Designing a minibinder against UbiX

The target was the flavin prenyltransferase UbiX from Aquificota.

Target sequence: MESFIVCITGASGSLYGIRTVQELSLRYKVFLVVSNGAYTVMEKELGISRDAFIKNLPENVEIYSEEQIDAPVASGSRFSSVKGVIVAPCSMGTLGAVANGISSNLIHRVVDVALKERKKVCLLVREMPYSLVHIENMRKFTLAGGIIAPASPGFYHRPESVDDIVNFVVGKLLDIFGVEHSLYRRWREDEDK

Starting binder sequence: MRRRRLTAREFFRRLRRRERRRFRRLGLDPDDPKNQKKINFAALILFALNKDEYSDDDFDDLI

The two are predicted to dock like this:
């Protein structure tokens, strides 16, 4: 079965990662890694406890902690069925680590394996403003073959809610991996009617 | 406002119905047992995001 690896880190925007997991789980096996910092942000932003989040995950979502460095998803030999790796949201600390070859937790390891195996890996970065260090790390990660996607919603569809904004960003993220979705209407979709 | 806000249970049920309709549009059977957790997960996330839409403090009893 084709799969995705999704990592959720402690940047603002836990909902981006959660919505990505929701949509991918409709058709794919999902291996989910959530950092300790991400649970803190998730509780602040959504009011959902770690235990409630884990308890309610779809059955085809297999969850790991960032401490499980020896998890199966940490091995390049397991990547043949992995269609992609998504870090959403990606903290600047995680970006700094993976852009510079630091592998201190499972999220860092998964990204490192994706880069060396030439698997598509995307970091949905969220920060404002950027420092020069942040920008240089994004440059390094791009040169290493990774994808930087900012959490920068477009307003072309004239969003009417937070949900519309999140769906646009997640929809663009899924487009990077060629995943079909209906999170927003495409530019030419009205012409088919 | 002249009408009371929905209780937590009423609001969660509305979100589940919304997600069930989305599953049908996607060609997924919302009555299939394997889809129940996916529907509930989506409803739970929207439920948590929209705390101002309901008035019931029985939140801890919801999944």
């Amino acid at each position: 079965m084709e799969s995705f690896i999704v990592c959720i880190t402690g940047a603002s925007g836990s909902l981006y990662g959660i919505r990505t997991v929701q949509e991918l789980s409709l058709r794919y096996k999902v291996f989910l890694v959530v950092s300790n910092g991400a649970y803190t942000v998730m509780e602040k932003e959504l009011g959902i406890s770690r235990d409630a989040f884990i308890k309610n995950l779809p059955e085809n979502v297999e969850i790991y902690s960032e401490e499980q460095i020896d998890a199966p998803v940490a091995s390049g030999s397991r990547f043949s069925s992995v269609k992609g790796v998504i870090v959403a949201p990606c903290s600047m600390g995680t970006l700094g680590a993976v852009a510079n070859g630091i592998s201190s937790n499972l999220i860092h390891r998964v990204v490192d394996v994706a880069l060396k195996e030439r698997k598509k890996v995307c970091l949905l970065v969220r920060e404002m403003p950027y420092s020069l260090v942040h920008i240089e790390n994004m440059r390094k990660f791009t040169l290493a073959g990774g994808i930087i996607a900012p959490a920068s919603p477009g307003f072309y569809h004239r969003p009417e809610s937070v949900d519309d904004i999140v769906n646009f960003v997640v929809g663009k993220l899924l487009d990077i991996f060629g995943v079909e979705h209906s999170l927003y209407r495409r530019w030419r979709e009205d012409e088919d009617k | 406002m002249r009408r009371r806000r929905l209780t937590a249970r009423e609001f969660f049920r509305r979100l589940r119905r919304r997600e069930r309709r989305r599953f049908r549009r996607l060609g997924l059977d919302p009555d299939d047992p394997k889809n129940q957790k996916k529907i509930n997960f989506a409803a739970l996330i929207l439920f948590a995001l929209n705390k101002d839409e309901y008035s019931d403090d029985d939140f801890d009893d919801l999944i």

All structures and outcomes described here were predicted by computation, and none was measured.

The first design combined F11Y and L44F, and it was predicted to bind more strongly than the starting binder. In the binder's second helix, Leu44 had rested against target Asn56, and the larger Phe44 also reached target Ile48 and Ala52. Position 11, in the first helix, made no lasting target contact as either phenylalanine or tyrosine. Covering more nonpolar surface with a ring was a plausible benefit, but the swaps came together, so neither could take the credit. Both were carried forward as the baseline, the best design so far.

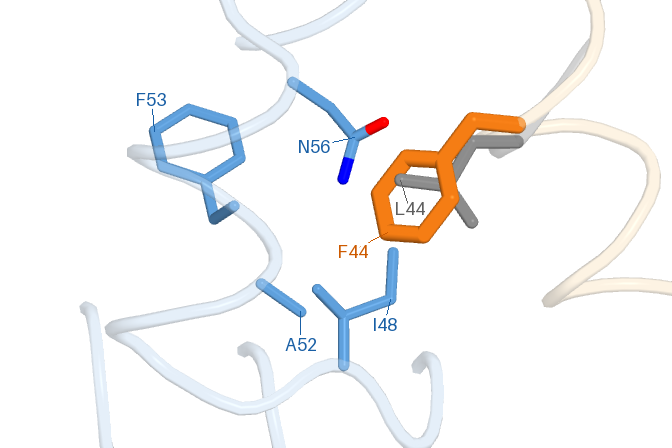
L44F beside target Ile48, Ala52, Phe53 and Asn56, with the old side chain in gray, the new one in orange and the target's residues in blue. Dashes in these pictures mark polar contacts in a single prediction; some don't hold up in repeat predictions, and the text doesn't count them.

K51P came out as a probable wash in the predictions. The binder's Lys51 sat in a loop and only grazed target Leu46 and Gly47, while proline had no consistent partner. Losing the charge and stiffening the backbone apparently mattered little at this edge of the interface, and the baseline stayed as it was.

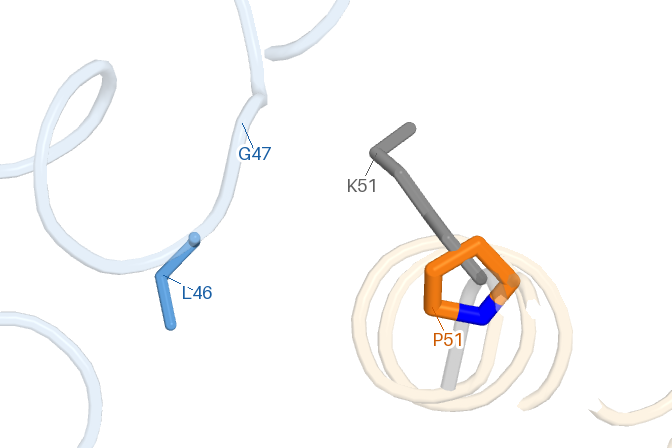
K51P near target Leu46 and Gly47.

With I63D, modelled binding was likely on par with the baseline. Ile63, at the binder's tail, had brushed target Lys55. An aspartate could in principle pair with that lysine, but Asp63 settled into no regular contact, and the swap was not kept.

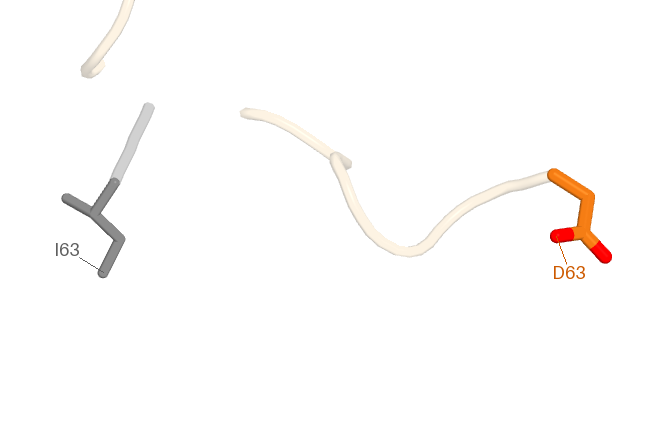
I63D, with the old binder laid onto the new pose and no target residue near enough to draw.

Once L26S was made, the binder was expected to grip the target more loosely than the baseline did. The binder's Leu26, in the first helix, had formed a backbone hydrogen bond to target Arg27. Serine kept it and added a hydrogen bond to target Ser182. Elsewhere, binder Lys38 gained contact with target Ser25, while binder Ala42 lost its contact with target Gln22. An exposed hydrogen bond competes with water, so the new one may not have repaid the loss of leucine's bulk. Leucine stayed.

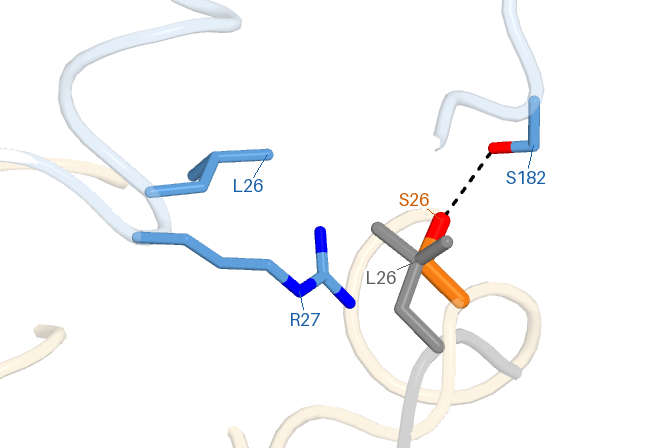
The binder's L26S swap beside target Leu26, Arg27 and Ser182.

The next design carried F41V and was predicted to bind far more weakly than the baseline. Phe41, in the binder's second helix, had nestled among target Ile18, Gln22, Phe53, Asn56, Leu57 and Pro58. With valine, the binder could not be placed reliably on the target, so there were no new contacts to interpret. A short, branched side chain probably could not fill the largely nonpolar pocket that the ring had occupied.

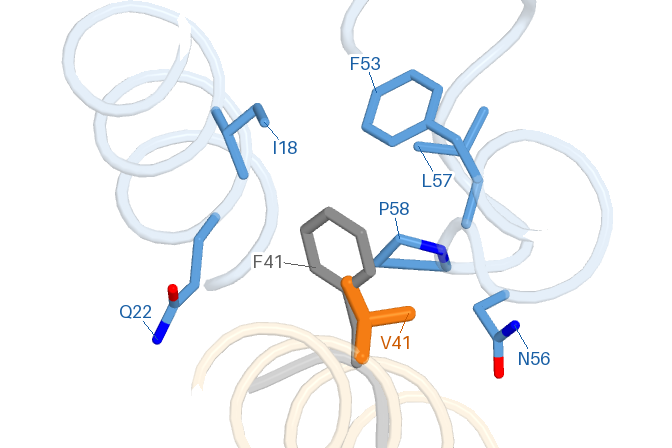
F41V laid onto the earlier design's pose, among target Ile18, Gln22, Phe53, Asn56, Leu57 and Pro58.

Pairing F41D with K51L gave a large predicted impairment. Again no dependable binding arrangement emerged. Burying a charged aspartate where the binder's Phe41 had met target Ile18, Phe53 and Leu57 would be costly, whereas binder Lys51 had been peripheral. That made F41D the likelier cause, although this design did not separate the two swaps. Neither was kept.

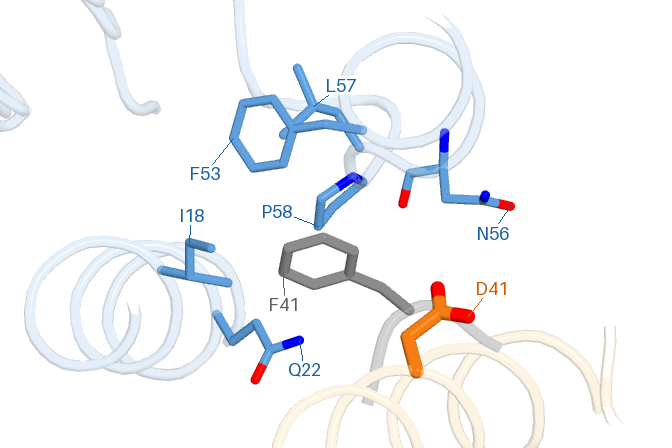
F41D with target Ile18, Gln22, Phe53, Asn56, Leu57 and Pro58.

The I63F design was computed to be roughly level with the baseline. The faint contact between binder Ile63 and target Lys55 gave way to a ring with no settled partner. Since neither a charge nor an aromatic group had made a difference here, the end of the tail seemed to contribute little through its side chain. Isoleucine remained.

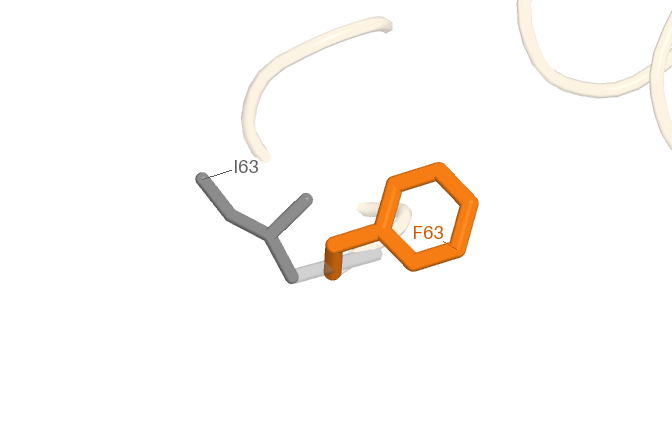
I63F, with no target residue close enough to be shown.

With E19Q and L49Q in place, the binder was expected to hold on about as tightly as the baseline. Leu49, in its second helix, had lain against target Leu15 and Leu46. Gln49 kept the Leu15 contact and hydrogen-bonded to target Asp163. In the first helix, position 19 lost its light touch on target Gln22. The salt bridge from binder Arg18 to target Asp163 also disappeared, as did the contact between binder Ala42 and target Gln22. Gains and losses may have cancelled, and the pair was set aside.

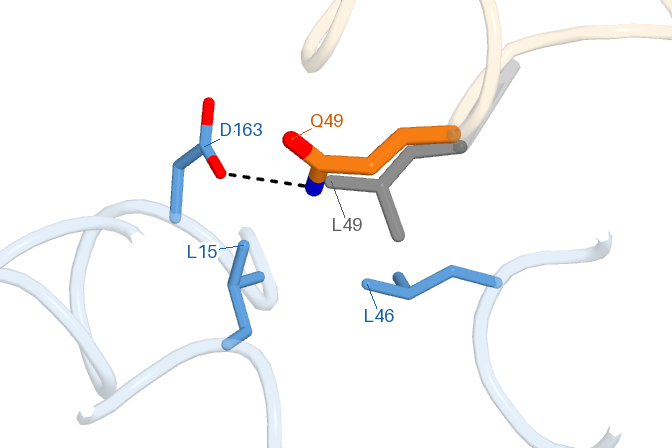
L49Q beside target Leu15, Leu46 and Asp163.

Evaluated alone, E19Q was predicted to bind about as strongly as the baseline. Glutamine skimmed target Gln22 much as glutamate had. Binder Arg18 again lost its salt bridge to target Asp163, and binder Lys38 no longer leaned on target Leu26. This suggested that neither those contacts nor the charge at binder position 19 was essential. The baseline was unchanged.

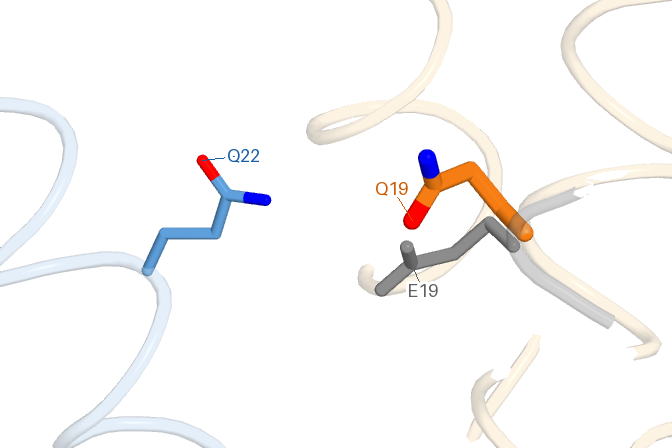
E19Q next to target Gln22.

R22Y together with K37W produced a large drop in predicted binding. Arg22, in the binder's first helix, had formed a salt bridge with target Glu23. Tyrosine instead lay against target Glu23 and Ser182, hydrogen-bonding to the former and to the backbone of the latter. In the second helix, Trp37 kept Lys37's contact with target Glu59 but lost its hydrogen bond to the backbone of target Lys55. Binder Ala42 also parted from target Gln22. Removing positive charges near target glutamates may have been the problem, though the cost could not be assigned to either swap. Both were dropped.

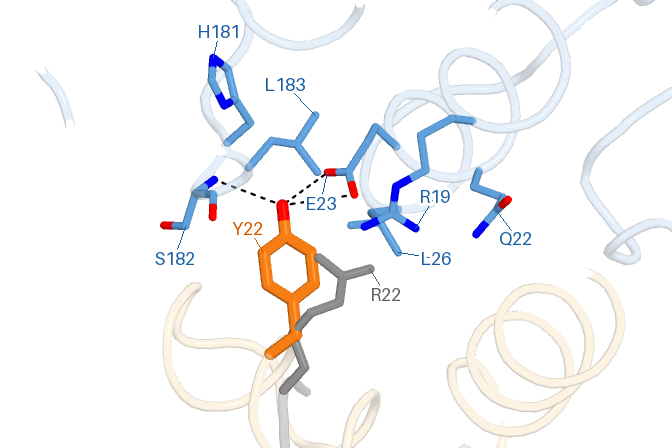
R22Y with nearby target residues, including Arg19, Gln22, Glu23, Leu26 and Ser182.

A design with K37Y and F41V was modelled as far looser than the baseline. Binder Lys37 had reached target Lys55 and Glu59, and binder Phe41 had filled its pocket, but the variant had no trustworthy placement to compare. F41V alone had already caused a large loss, so this said little about tyrosine at position 37.

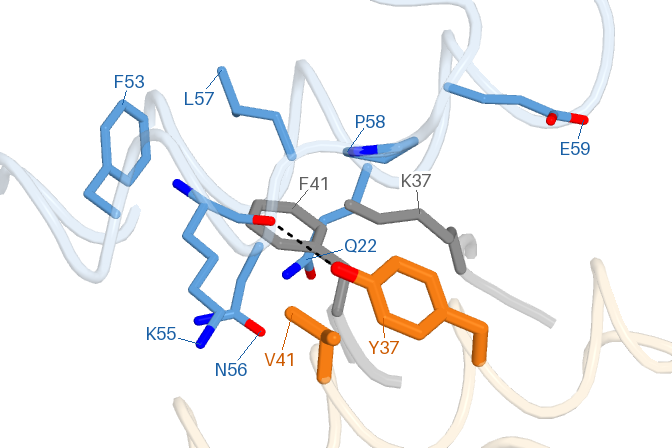
F41V and K37Y with target Gln22, Phe53, Lys55, Asn56, Leu57, Pro58 and Glu59.

Once F44L restored the original leucine, the binder was expected to grip about as tightly as the baseline. Leu44 still touched target Asn56 but no longer reached target Ile48 or Ala52, while binder Leu46 gained contact with target Asp163. This weakened the idea that the ring alone explained the first design's gain. Tyr11 was still present, but it had shown no stable target contact, so the contacts left that gain unexplained. The baseline kept Phe44.

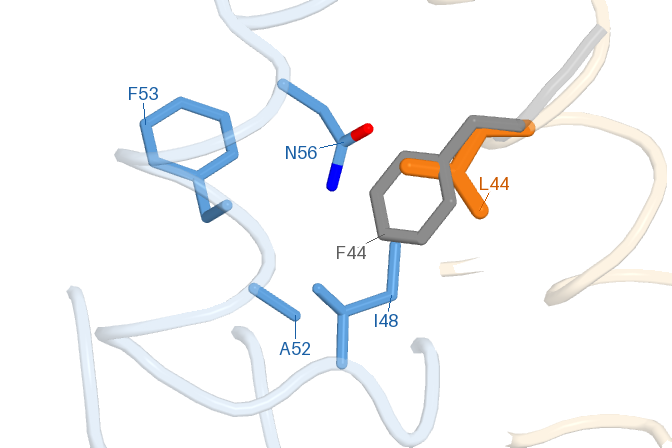
F44L beside target Ile48, Ala52, Phe53 and Asn56.

The combination of F41V and I45F was predicted to bind far more weakly than the baseline. Of Phe41's former target partners, Val41 retained only Asn56. One helical turn along, binder Ile45 had touched target Ile18, and Phe45 extended to target Ile48 and Phe53 as well. The whole binder shifted. Its Arg18 paired with target Asp164, and its Glu19 paired with target Arg19 while approaching the like-charged target Glu23. Binder Lys38 came away from target Leu26 and Pro58, and binder Ala42 from target Gln22. A neighboring ring apparently could not stand in for Phe41, and neither swap was kept.

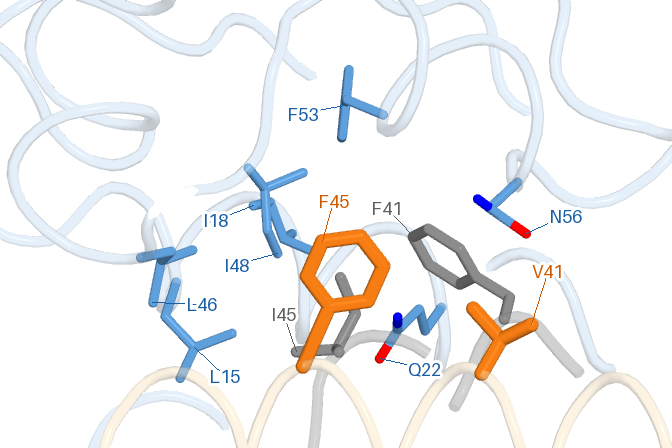
F41V and I45F among target Leu15, Ile18, Gln22, Leu46, Ile48, Phe53 and Asn56.

L26R with K38R amounted to a large computed impairment. At binder position 26, arginine traded the backbone hydrogen bond to target Arg27 for a salt bridge with target Glu23. In the second helix, Arg38 preserved Lys38's hydrogen bond to the backbone of target Ser25 and its contacts with target Leu26 and Pro58, adding packing against Ser25 and a hydrogen bond to target Asn60. However, binder Arg18 lost target Asp163, and binder Ala42 lost target Gln22. Those same losses had been tolerated earlier, so the contacts did not explain the size of the drop. As with L26S, removing the binder's leucine may have mattered. The baseline stood.

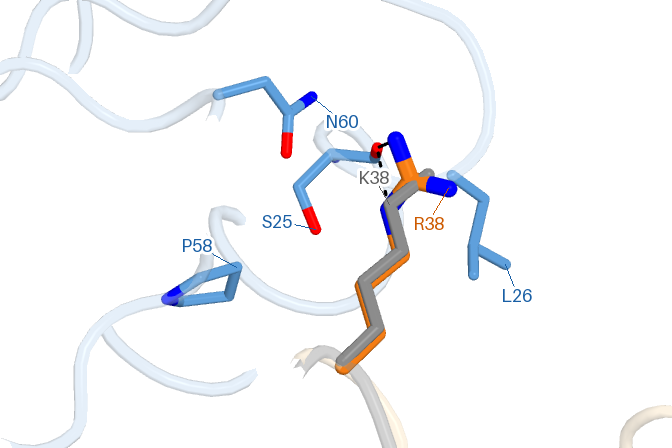
K38R with target Ser25, Leu26, Pro58 and Asn60.

With L46D, the binder was predicted to be tighter than the baseline. Its Leu46, in the second helix, had only just reached target Asp163. Aspartate formed a salt bridge with target Arg19, although it also sat near the negative charge of Asp163. Binder Lys38 gained packing against target Ser25 and a hydrogen bond to the backbone of target Leu26, while binder Arg18 lost its bridge to Asp163. The new charge pair, perhaps helped by Lys38, seemed to outweigh those costs, and the swap was kept.

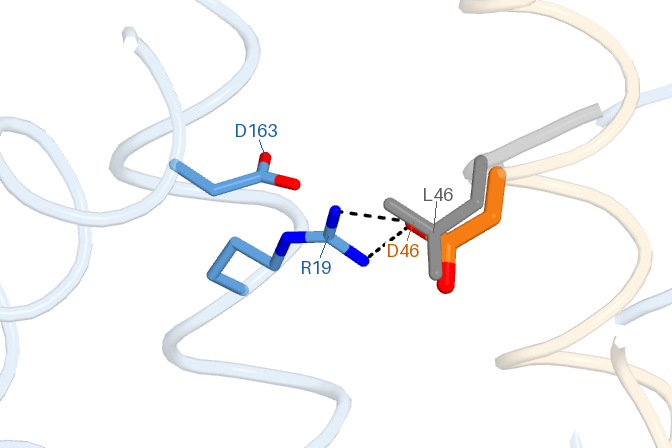
The binder's L46D swap beside target Arg19 and Asp163.

The best design overall carried F11Y, L44F and L46D. It was predicted to bind far better than the starting binder, and its interface was modelled with confidence.

Final binder sequence: MRRRRLTAREYFRRLRRRERRRFRRLGLDPDDPKNQKKINFAAFIDFALNKDEYSDDDFDDLI

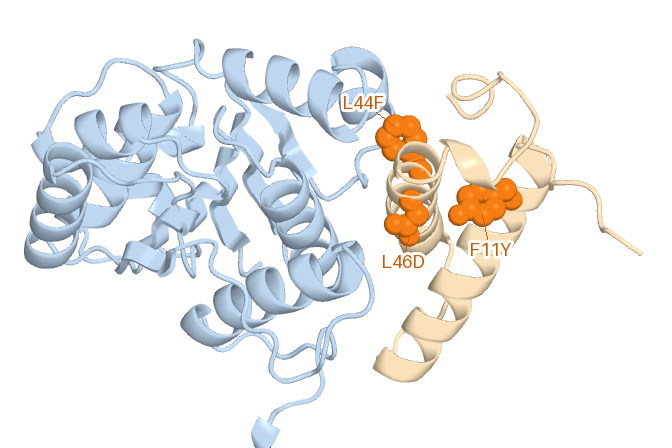
The whole final complex, with the target in pale blue, the binder in pale orange and the side chains that differ from the start as orange spheres.

Above all, the predictions favored phenylalanine at binder position 41, seated among target Ile18, Gln22, Phe53, Asn56, Leu57 and Pro58. Along the same helix, the binder's Phe44, Ile45, Ala48 and Leu49 covered nonpolar target surface around Leu15, Ile18 and Ile48, with leucine tolerated at 44 and glutamine at 49. Around that core, the favored design matched charges, setting binder Asp46 against target Arg19 and binder Arg22 against target Glu23. It also kept leucine at binder position 26 and lysines at 37 and 38, with Lys38 hydrogen-bonding to the target's backbone.

The predictions argued against a small or charged side chain at binder position 41, even with a new ring nearby, and against serine at 26. They also disfavored aromatic residues at 22 and 37 together, and arginines at 26 and 38 together, despite the new contacts those pairs made. The swaps tried singly at binder positions 19, 51 and 63, on the fringe of the interface, made little predicted difference.